The starting design is a 91-residue helical minibinder directed against a DUF6514 family protein from Clostridium. All structures and outcomes here are computational predictions, with no experimental measurements behind them.

Target: MLLNREVTTQYSHNSERKYIYRITEDLLDGIKEYGIEVIREDKSEGIITRCVREEVKHISSKKEWVFQILSILSRNEVSPIHLVDVIGEYMDSSSCLV

Starting design: SEEAVRRLLRLLEEEDEEAGSPGAALLLMIRLYRRKRKAAKAAGKSPFGMSREELEEEARQVIKAGFPGIDVDNLLKEFISLMEVFKKADQ

This is the structural model for those sequences.
């Protein structure tokens, strides 16, 4: 099951920015793993002027946790330019917050 | 420190048209957490010795300064929720 969320923001005159948040899946050593893809589309006067894409694969084999992450990312309009830092900086090091 | 955080905010504004966004505020929270953890480690302190209350108080000060339109309490809840989910997802 793929889950998509879209957020559109007007950021200047006749300009808008659309974020697309998708859960992705693939196999890691025969186990289904889920990831997140974030796409940003900038439009000016109805024409896409810029598209930025980033993906983080293999976040978890538990779709429910990845969906919760996706929900937080979309609620906070996390950009693909920040996606790797948000997820990668945390997942690459031990957390001591909890 | 406040100066280091101000420099980080300034860099986001100069290179990133999204520097004022809620997503940028969330990223700043994550970077503040990492800086605090690095400082604790460098001082020979346990990562578990870092006070959540101290992090939250500094975060409130910095977020109010850099993102005056952001609901800081909500942002802190989102940050904590994200960290908790990351811990579970990393199992």

Three binder helices meet the target. Helix 2 pairs its glutamates with target R17, R40 and R50. Helix 3 lies across target N76, H82, D85 and V86, while helix 5 rests on a largely hydrophobic surface including target W65, I69, I72, I87 and Y90. Below, residues belong to the binder unless marked as the target's, and each trial modifies the template, the best design so far.

## Trial 1: E14S+E78D

Loop residue E14 has no stable contact. E78, in helix 5, forms a salt bridge with target R75 and hydrogen-bonds to target N76. Judged against the template, the pair is predicted to improve binding and is carried forward.

D78 keeps both polar interactions and packs against target I72 and R75, while S14 makes no lasting contact. The shorter acid may fit more snugly, though its contribution is not isolated.

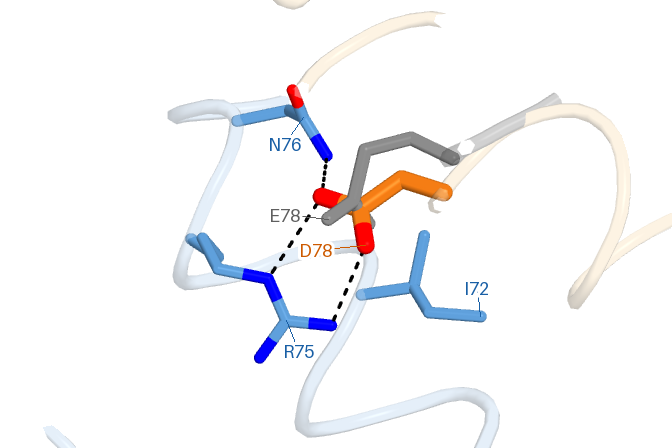
E78D beside target I72, R75 and N76, with the old side chain gray, the new one orange and target residues blue. Each close-up shows one of several predicted models, with close polar atoms joined by dashes; a bond that most other predictions lack is treated as absent in the text.

## Trial 2: S81Q+K87R

In helix 5, S81 grazes target I72 and K87 has no steady partner. The variant is predicted to bind about as well, so the template stays.

Q81 packs against target I72, but D78 loses that contact, and R87 only brushes target L97. One contact may simply replace another.

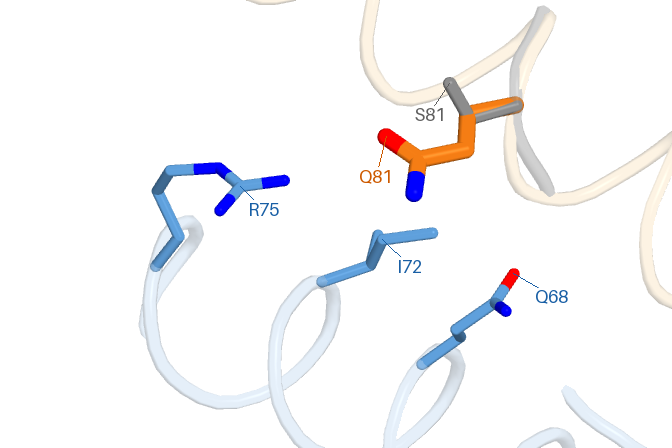
S81Q with target Q68, I72 and R75.

## Trial 3: D78V+L82K+K88S+D90E

D78 holds target R75 and N76, L82 sits against target I69 and I72, K88 leans on target W65, and D90 grazes target S93. Predicted binding after these helix 5 substitutions is sharply reduced, and they are dropped.

The variant cannot be placed reliably on the target. Removing a salt bridge while putting a charge against two isoleucines is a plausible cause.

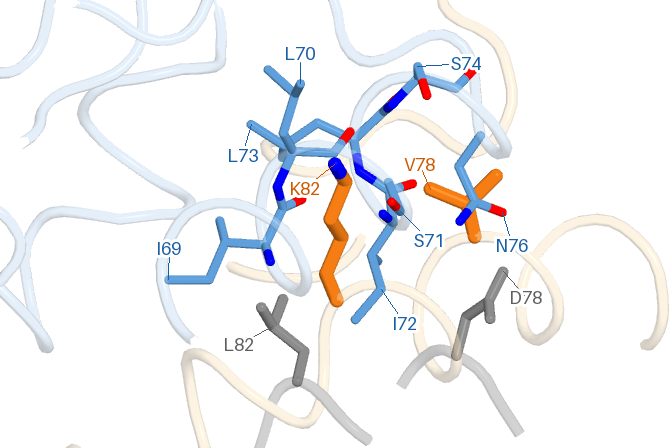
D78V+L82K laid onto the template's pose, near target I69, I72 and N76.

## Trial 4: E18R+R31T+R37L+A89K

E18 bonds with target Y19, S79 and R40, and R31 pairs with target D85. R37 skims target E89, and A89 touches target W65 and Y90. The predicted binding outlook is neutral, leaving the template unchanged.

R18 and T31 lose the polar bonds, and L37 has no partner. In a shifted pose, however, D16 pairs with target R40 and R50, and K89 hydrogen-bonds to the backbone of target I59. These gains may offset the losses.

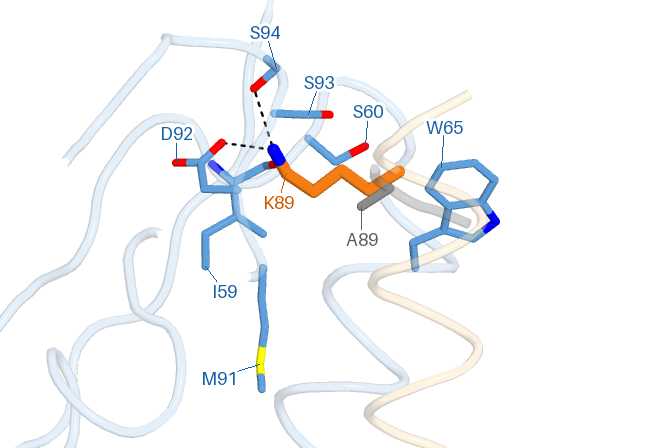
A89K with target I59, S60 and W65.

## Trial 5: D16P+L26N+R34E+F86W

D16 hydrogen-bonds to target H82, L26 rests on target N76, R34 pairs with target E89, and F86 contacts target I87 and Y90. With these substitutions in place, the target is predicted to be engaged far worse, and the variant is discarded.

No dependable pose emerges. E34 could repel target E89, proline could disturb helix 2, N26 gives up hydrophobic surface, and W86 may be too large.

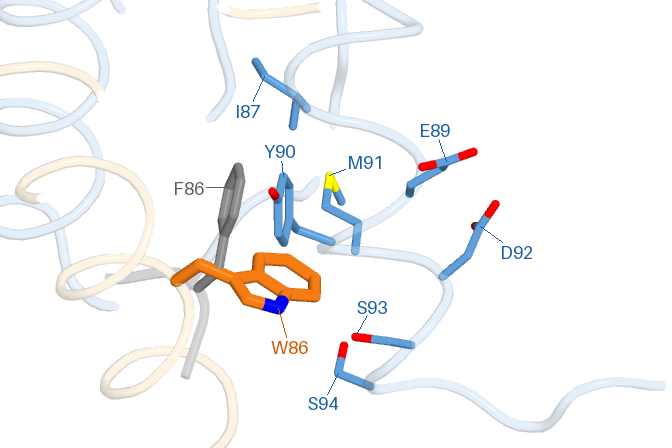
F86W with target I87, E89 and Y90.

## Trial 6: E17Q+I30V+F86L+K87R

E17 bridges target R40 and R50, I30 touches target V86, F86 lies against target I87 and Y90, and K87 is unengaged. The predicted effect on binding is positive, and this becomes the template.

The pose shifts and D16 takes over both salt bridges, while R34 loses its own with target E89. L86 retains target I87, Q17 and V30 make only light contacts, and R87 has none. Smaller hydrophobic side chains may let the helices settle better, but no single substitution can be credited.

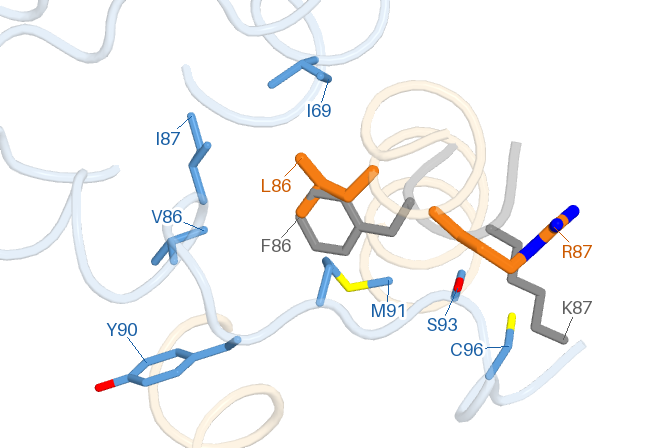
F86L+K87R with target I69, V86, I87 and Y90.

## Trial 7: G23F+R34E+R37Y+K88Y

G23 makes a backbone-to-backbone hydrogen bond with target N76. R34 lies on target Y90, R37 grazes target D92 and S95, and K88 rests on target W65. Judged against the template, predicted binding is greatly diminished, so none is kept.

The binder has no well-defined placement. Phenylalanine may obstruct the close backbone approach that glycine allows, and E34 again brings negative charge toward an acidic stretch.

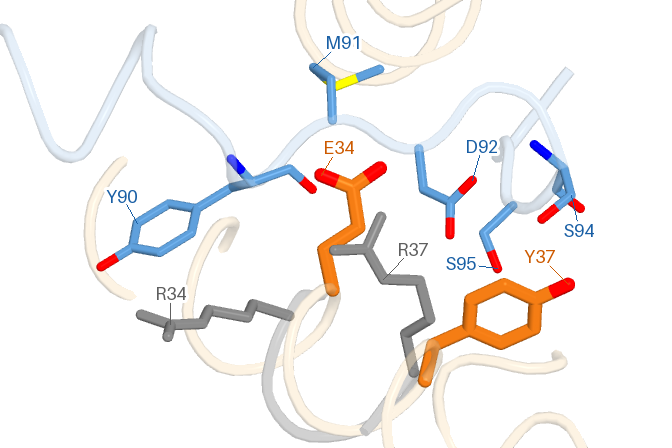
R34E+R37Y laid onto the template's pose, near target Y90, D92 and S95.

## Trial 8: P22H+Y33S+M83W+A89T

P22 contacts target N76, Y33 brushes target C96, M83 touches target M91, and A89 meets target I59. The variant is predicted to bind worse and is set aside.

W83 reaches target Y90, C96 and L97, T89 adds target S60 and W65, and H22 retains target N76. Yet the pose shifts, breaking bonds from D16 to target R50 and from E18 to target Y19. Added bulk may be displacing the binder.

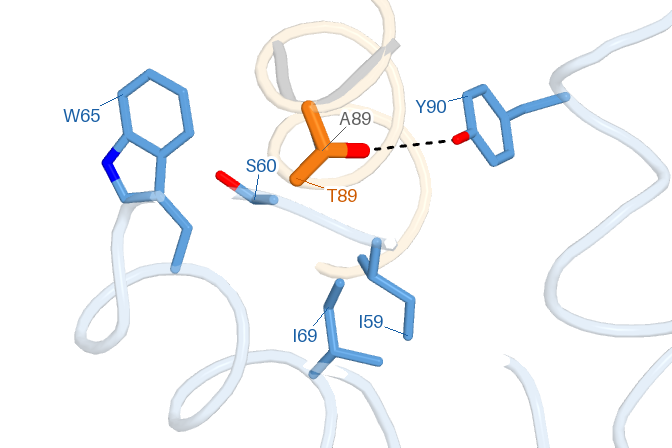
A89T with target I59, S60 and W65.

## Trial 9: E15D+R31T+A39E+S81Q

Loop residue E15 lies against target I81, R31 pairs with target D85, A39 has no partner, and S81 grazes target I72. Predicted binding after these substitutions is improved, and all four enter the template.

D15 forms a salt bridge with target R17 and Q81 packs against target I72, while T31 and E39 make no steady contact. As the pose shifts, S14 hydrogen-bonds to target H82, and D16 leaves target R40 and R50 but also escapes the like charge of target D42. Since R31T and S81Q each appeared in neutral variants, the rearranged loop is a plausible, unproven source of the gain.

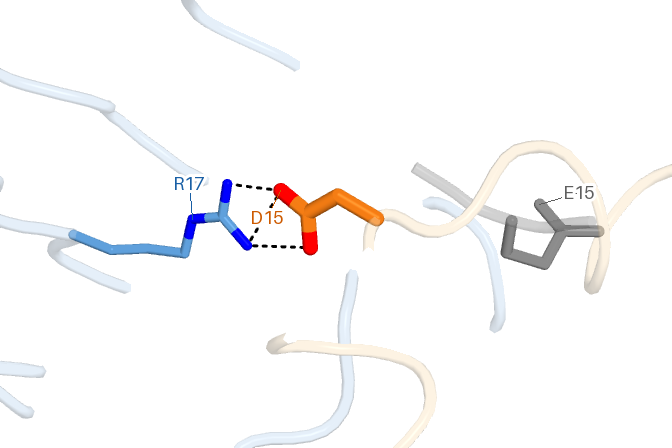
E15D beside target R17, with the old binder laid onto the new pose.

## Trial 10: R34K+L82A+L86S+D90E

R34 now hydrogen-bonds to the backbone of target D85, V86 and I87. L82 covers target I69 and I72, L86 covers target I87 and Y90, and D90 touches target Y90. The predicted binding outlook is strongly negative, and the template stands.

The binder shifts, with A82 and S86 moving onto target Y90 and away from the isoleucines. K34 pairs with target D92 but loses the backbone bonds. New polar contacts apparently cannot replace those bonds and the leucines' packing.

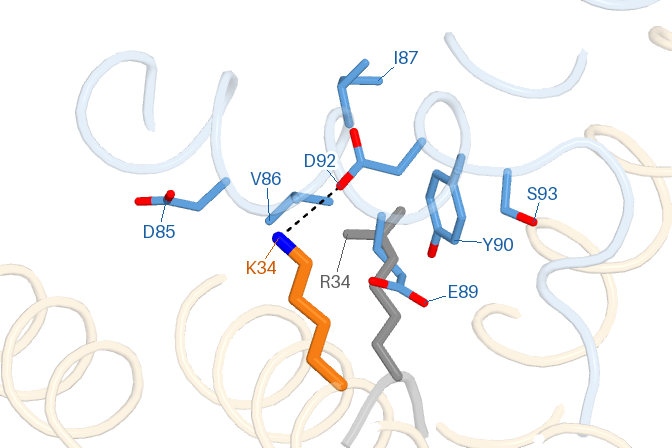
R34K with target D85, V86, I87, E89 and D92.

## Trial 11: R34Y+L82F

R34 grips the target backbone and lies against target E89, while L82 sits on target I69 and I72. With this pair in place, the target is predicted to be engaged less well, so neither is retained.

Y34 has no stable contact. F82 adds target L73 and V86, but L26 loses target N76. The missing arginine hydrogen bonds, crowding by the phenyl ring, or both could be responsible.

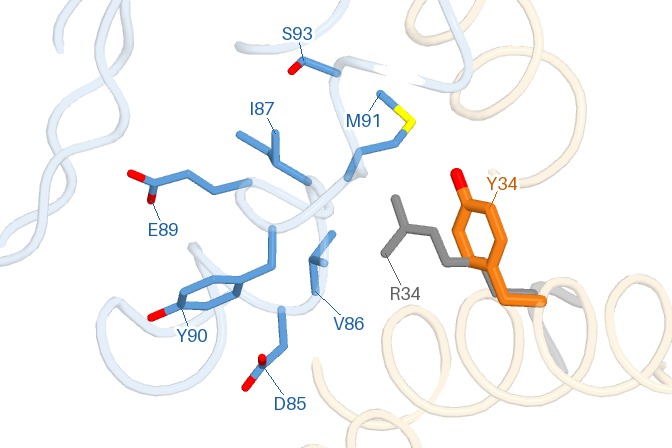
R34Y with target D85, V86, I87 and E89.

## Trial 12: Q17E+L26Y+L27Y+R87I

Q17 touches target Y11, L26 touches target N76, L27 spans target H82, D85 and V86, and R87 is unengaged. The predicted effect on binding is negative, and the variant is dropped.

E17 regains target R40 and R50, Y26 reaches target I72, V78 and V86, and Y27 hydrogen-bonds to target D85. However, the pose shifts and both S14 and D15 lose their bonds. Two aromatic rings may be too bulky here.

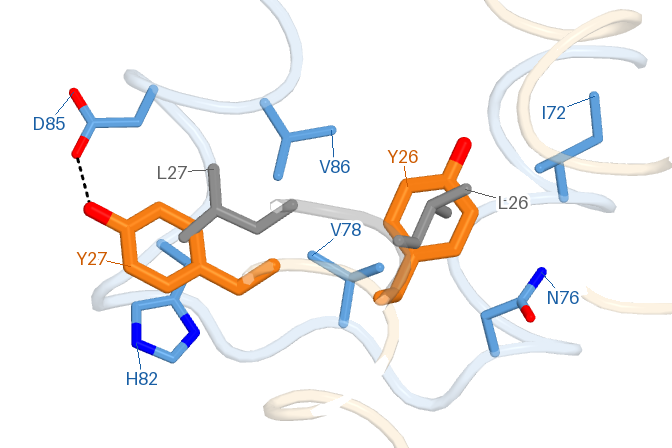
L26Y+L27Y with target I72, N76, H82, D85 and V86.

## Trial 13: V85I+R87K+K88A+D90A

V85 contacts target W65 and I69, R87 has no partner, K88 touches target W65, and D90 touches target Y90. Judged against the template, the set brings no appreciable change in predicted binding and is not adopted.

I85 adds target Q68, A88 still reaches target W65, and A90 loses its contact. The end of helix 5 seems tolerant of these modest or smaller side chains.

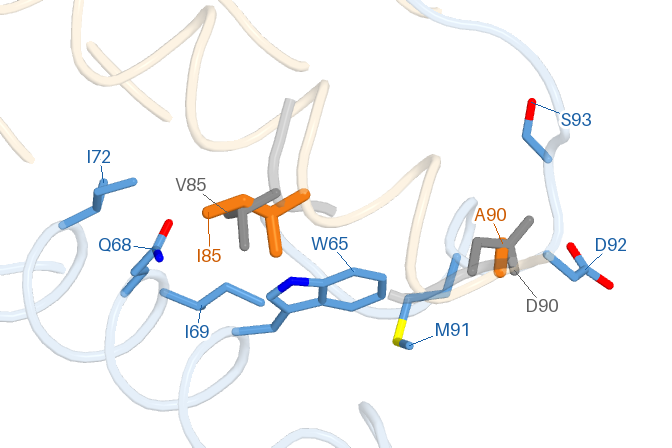
V85I+D90A with target W65, Q68 and I69.

## Trial 14: R10E+L26K

R10, in helix 1, has no steady target contact, and L26 rests on target N76. The variant is predicted to bind far worse and is discarded.

No reliable pose is found. Lysine would put a charge near target I72, V78 and V86, a likely penalty, although R10E could also affect the binder's own fold.

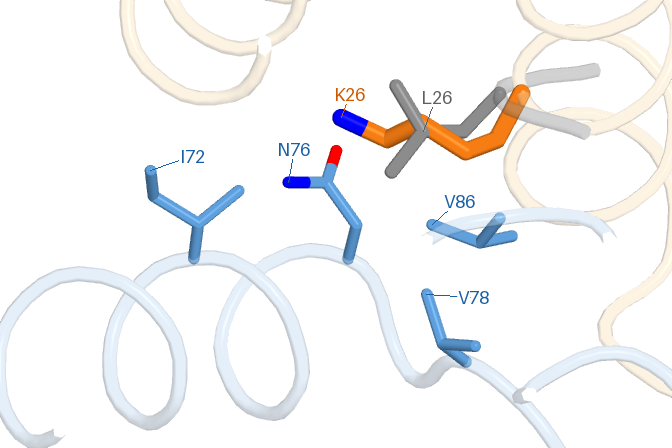
L26K with target I72, N76, V78 and V86.

## Trial 15: E3N+A24T

E3, in helix 1, is unengaged, and A24, in helix 3, skims target H82. Predicted binding after this pair is essentially unchanged, so the template remains.

Neither position gains a contact. Elsewhere, D16 replaces D15 at target R17, R7 pairs with target D85, and S14 loses its bond, exchanges that may cancel out.

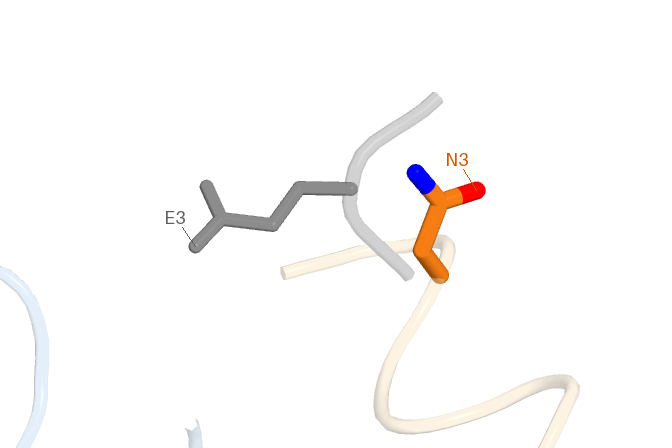
E3N, with the old binder laid onto the new pose and no target residue close enough to be drawn.

## Trial 16: R7Y+L11V+E18D+L86M

R7 and L11 have no lasting target contact. E18 bonds with target R17, R40, Y19 and S79, and L86 contacts target I87 and Y90. The predicted binding outlook is negative, and the set is left behind.

D18 keeps the polar bonds but stops packing against target R40, and M86 adds target I69, while D78 loses target I72. These small differences do not clearly explain the decline.

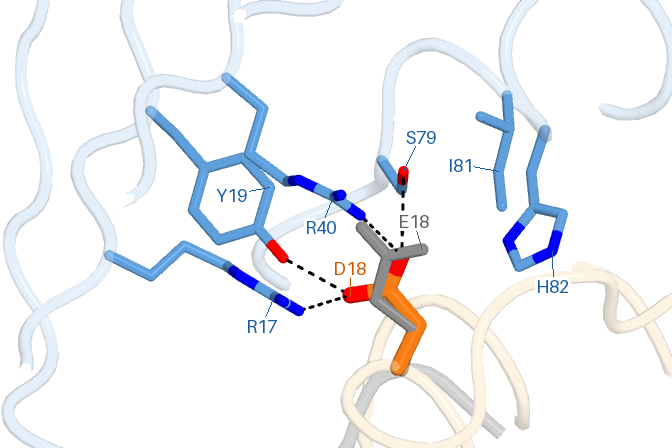
E18D with target R17, Y19, R40 and S79.

## Trial 17: Q17L+E18P+E84S+A89L

Q17 touches target Y11, E18 holds its polar network, E84 is unengaged, and A89 grazes target I59, S60 and W65. With these substitutions in place, the target is predicted to be engaged worse, and they are dropped.

In a shifted pose, L17 meets target H82 and L89 packs against target I59 and W65. P18 loses the network, S14 and D15 lose their bonds, and D90 approaches the like charge of target E89. The hydrophobic gains probably cannot cover these costs.

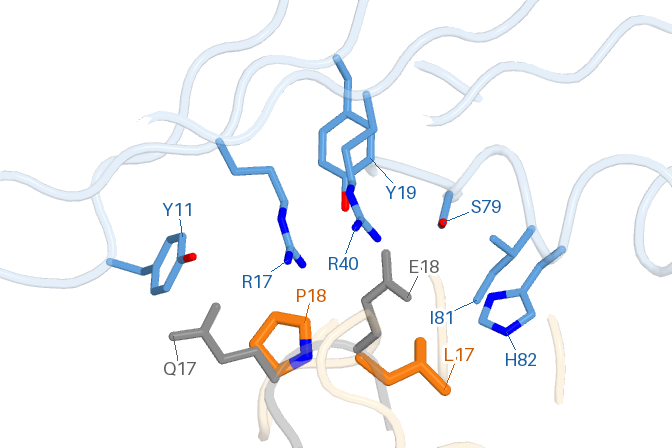
Q17L+E18P with target Y11, R17, Y19, R40 and H82.

## What the predictions favor

The best design comes from trial 9 and carries E14S+E15D+E17Q+I30V+R31T+A39E+E78D+S81Q+F86L+K87R. It is predicted to bind far better than the start, with a confidently modelled interface.

Final design: SEEAVRRLLRLLESDDQEAGSPGAALLLMVTLYRRKRKEAKAAGKSPFGMSREELEEEARQVIKAGFPGIDVDNLLKDFIQLMEVLRKADQ

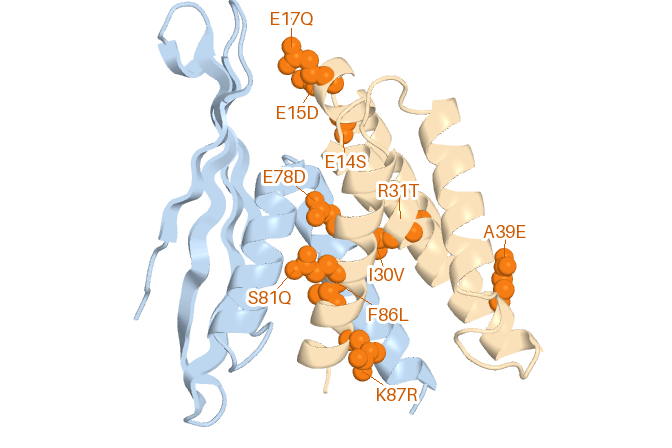
The final complex, with the target pale blue, the binder pale orange and side chains that differ from the start as orange spheres.

Because substitutions came in groups, preferences at single positions are inferences. The predictions favor medium-sized aliphatic side chains at the center: L26 and L27 over target N76, H82 and V86, and L82, V85 or I85, and L86 along target W65, I69, I72, I87 and Y90. Glycine at 23 allows a backbone bond to target N76, and arginine suits position 34, where it can bond to the target backbone.

At the edges, they favor D78 against target R75 and N76, and acids such as D15 and E18 facing target R17 and R40, although neighboring acids can share that job. The salt bridge from R31 appears dispensable.

The changes to avoid are charges or aromatic rings at 26 and 82, very small or very large side chains at 86, an acid at 34, bulk at 23 and proline in helix 2. Extra contacts alone do not improve predicted binding, particularly when they displace existing ones.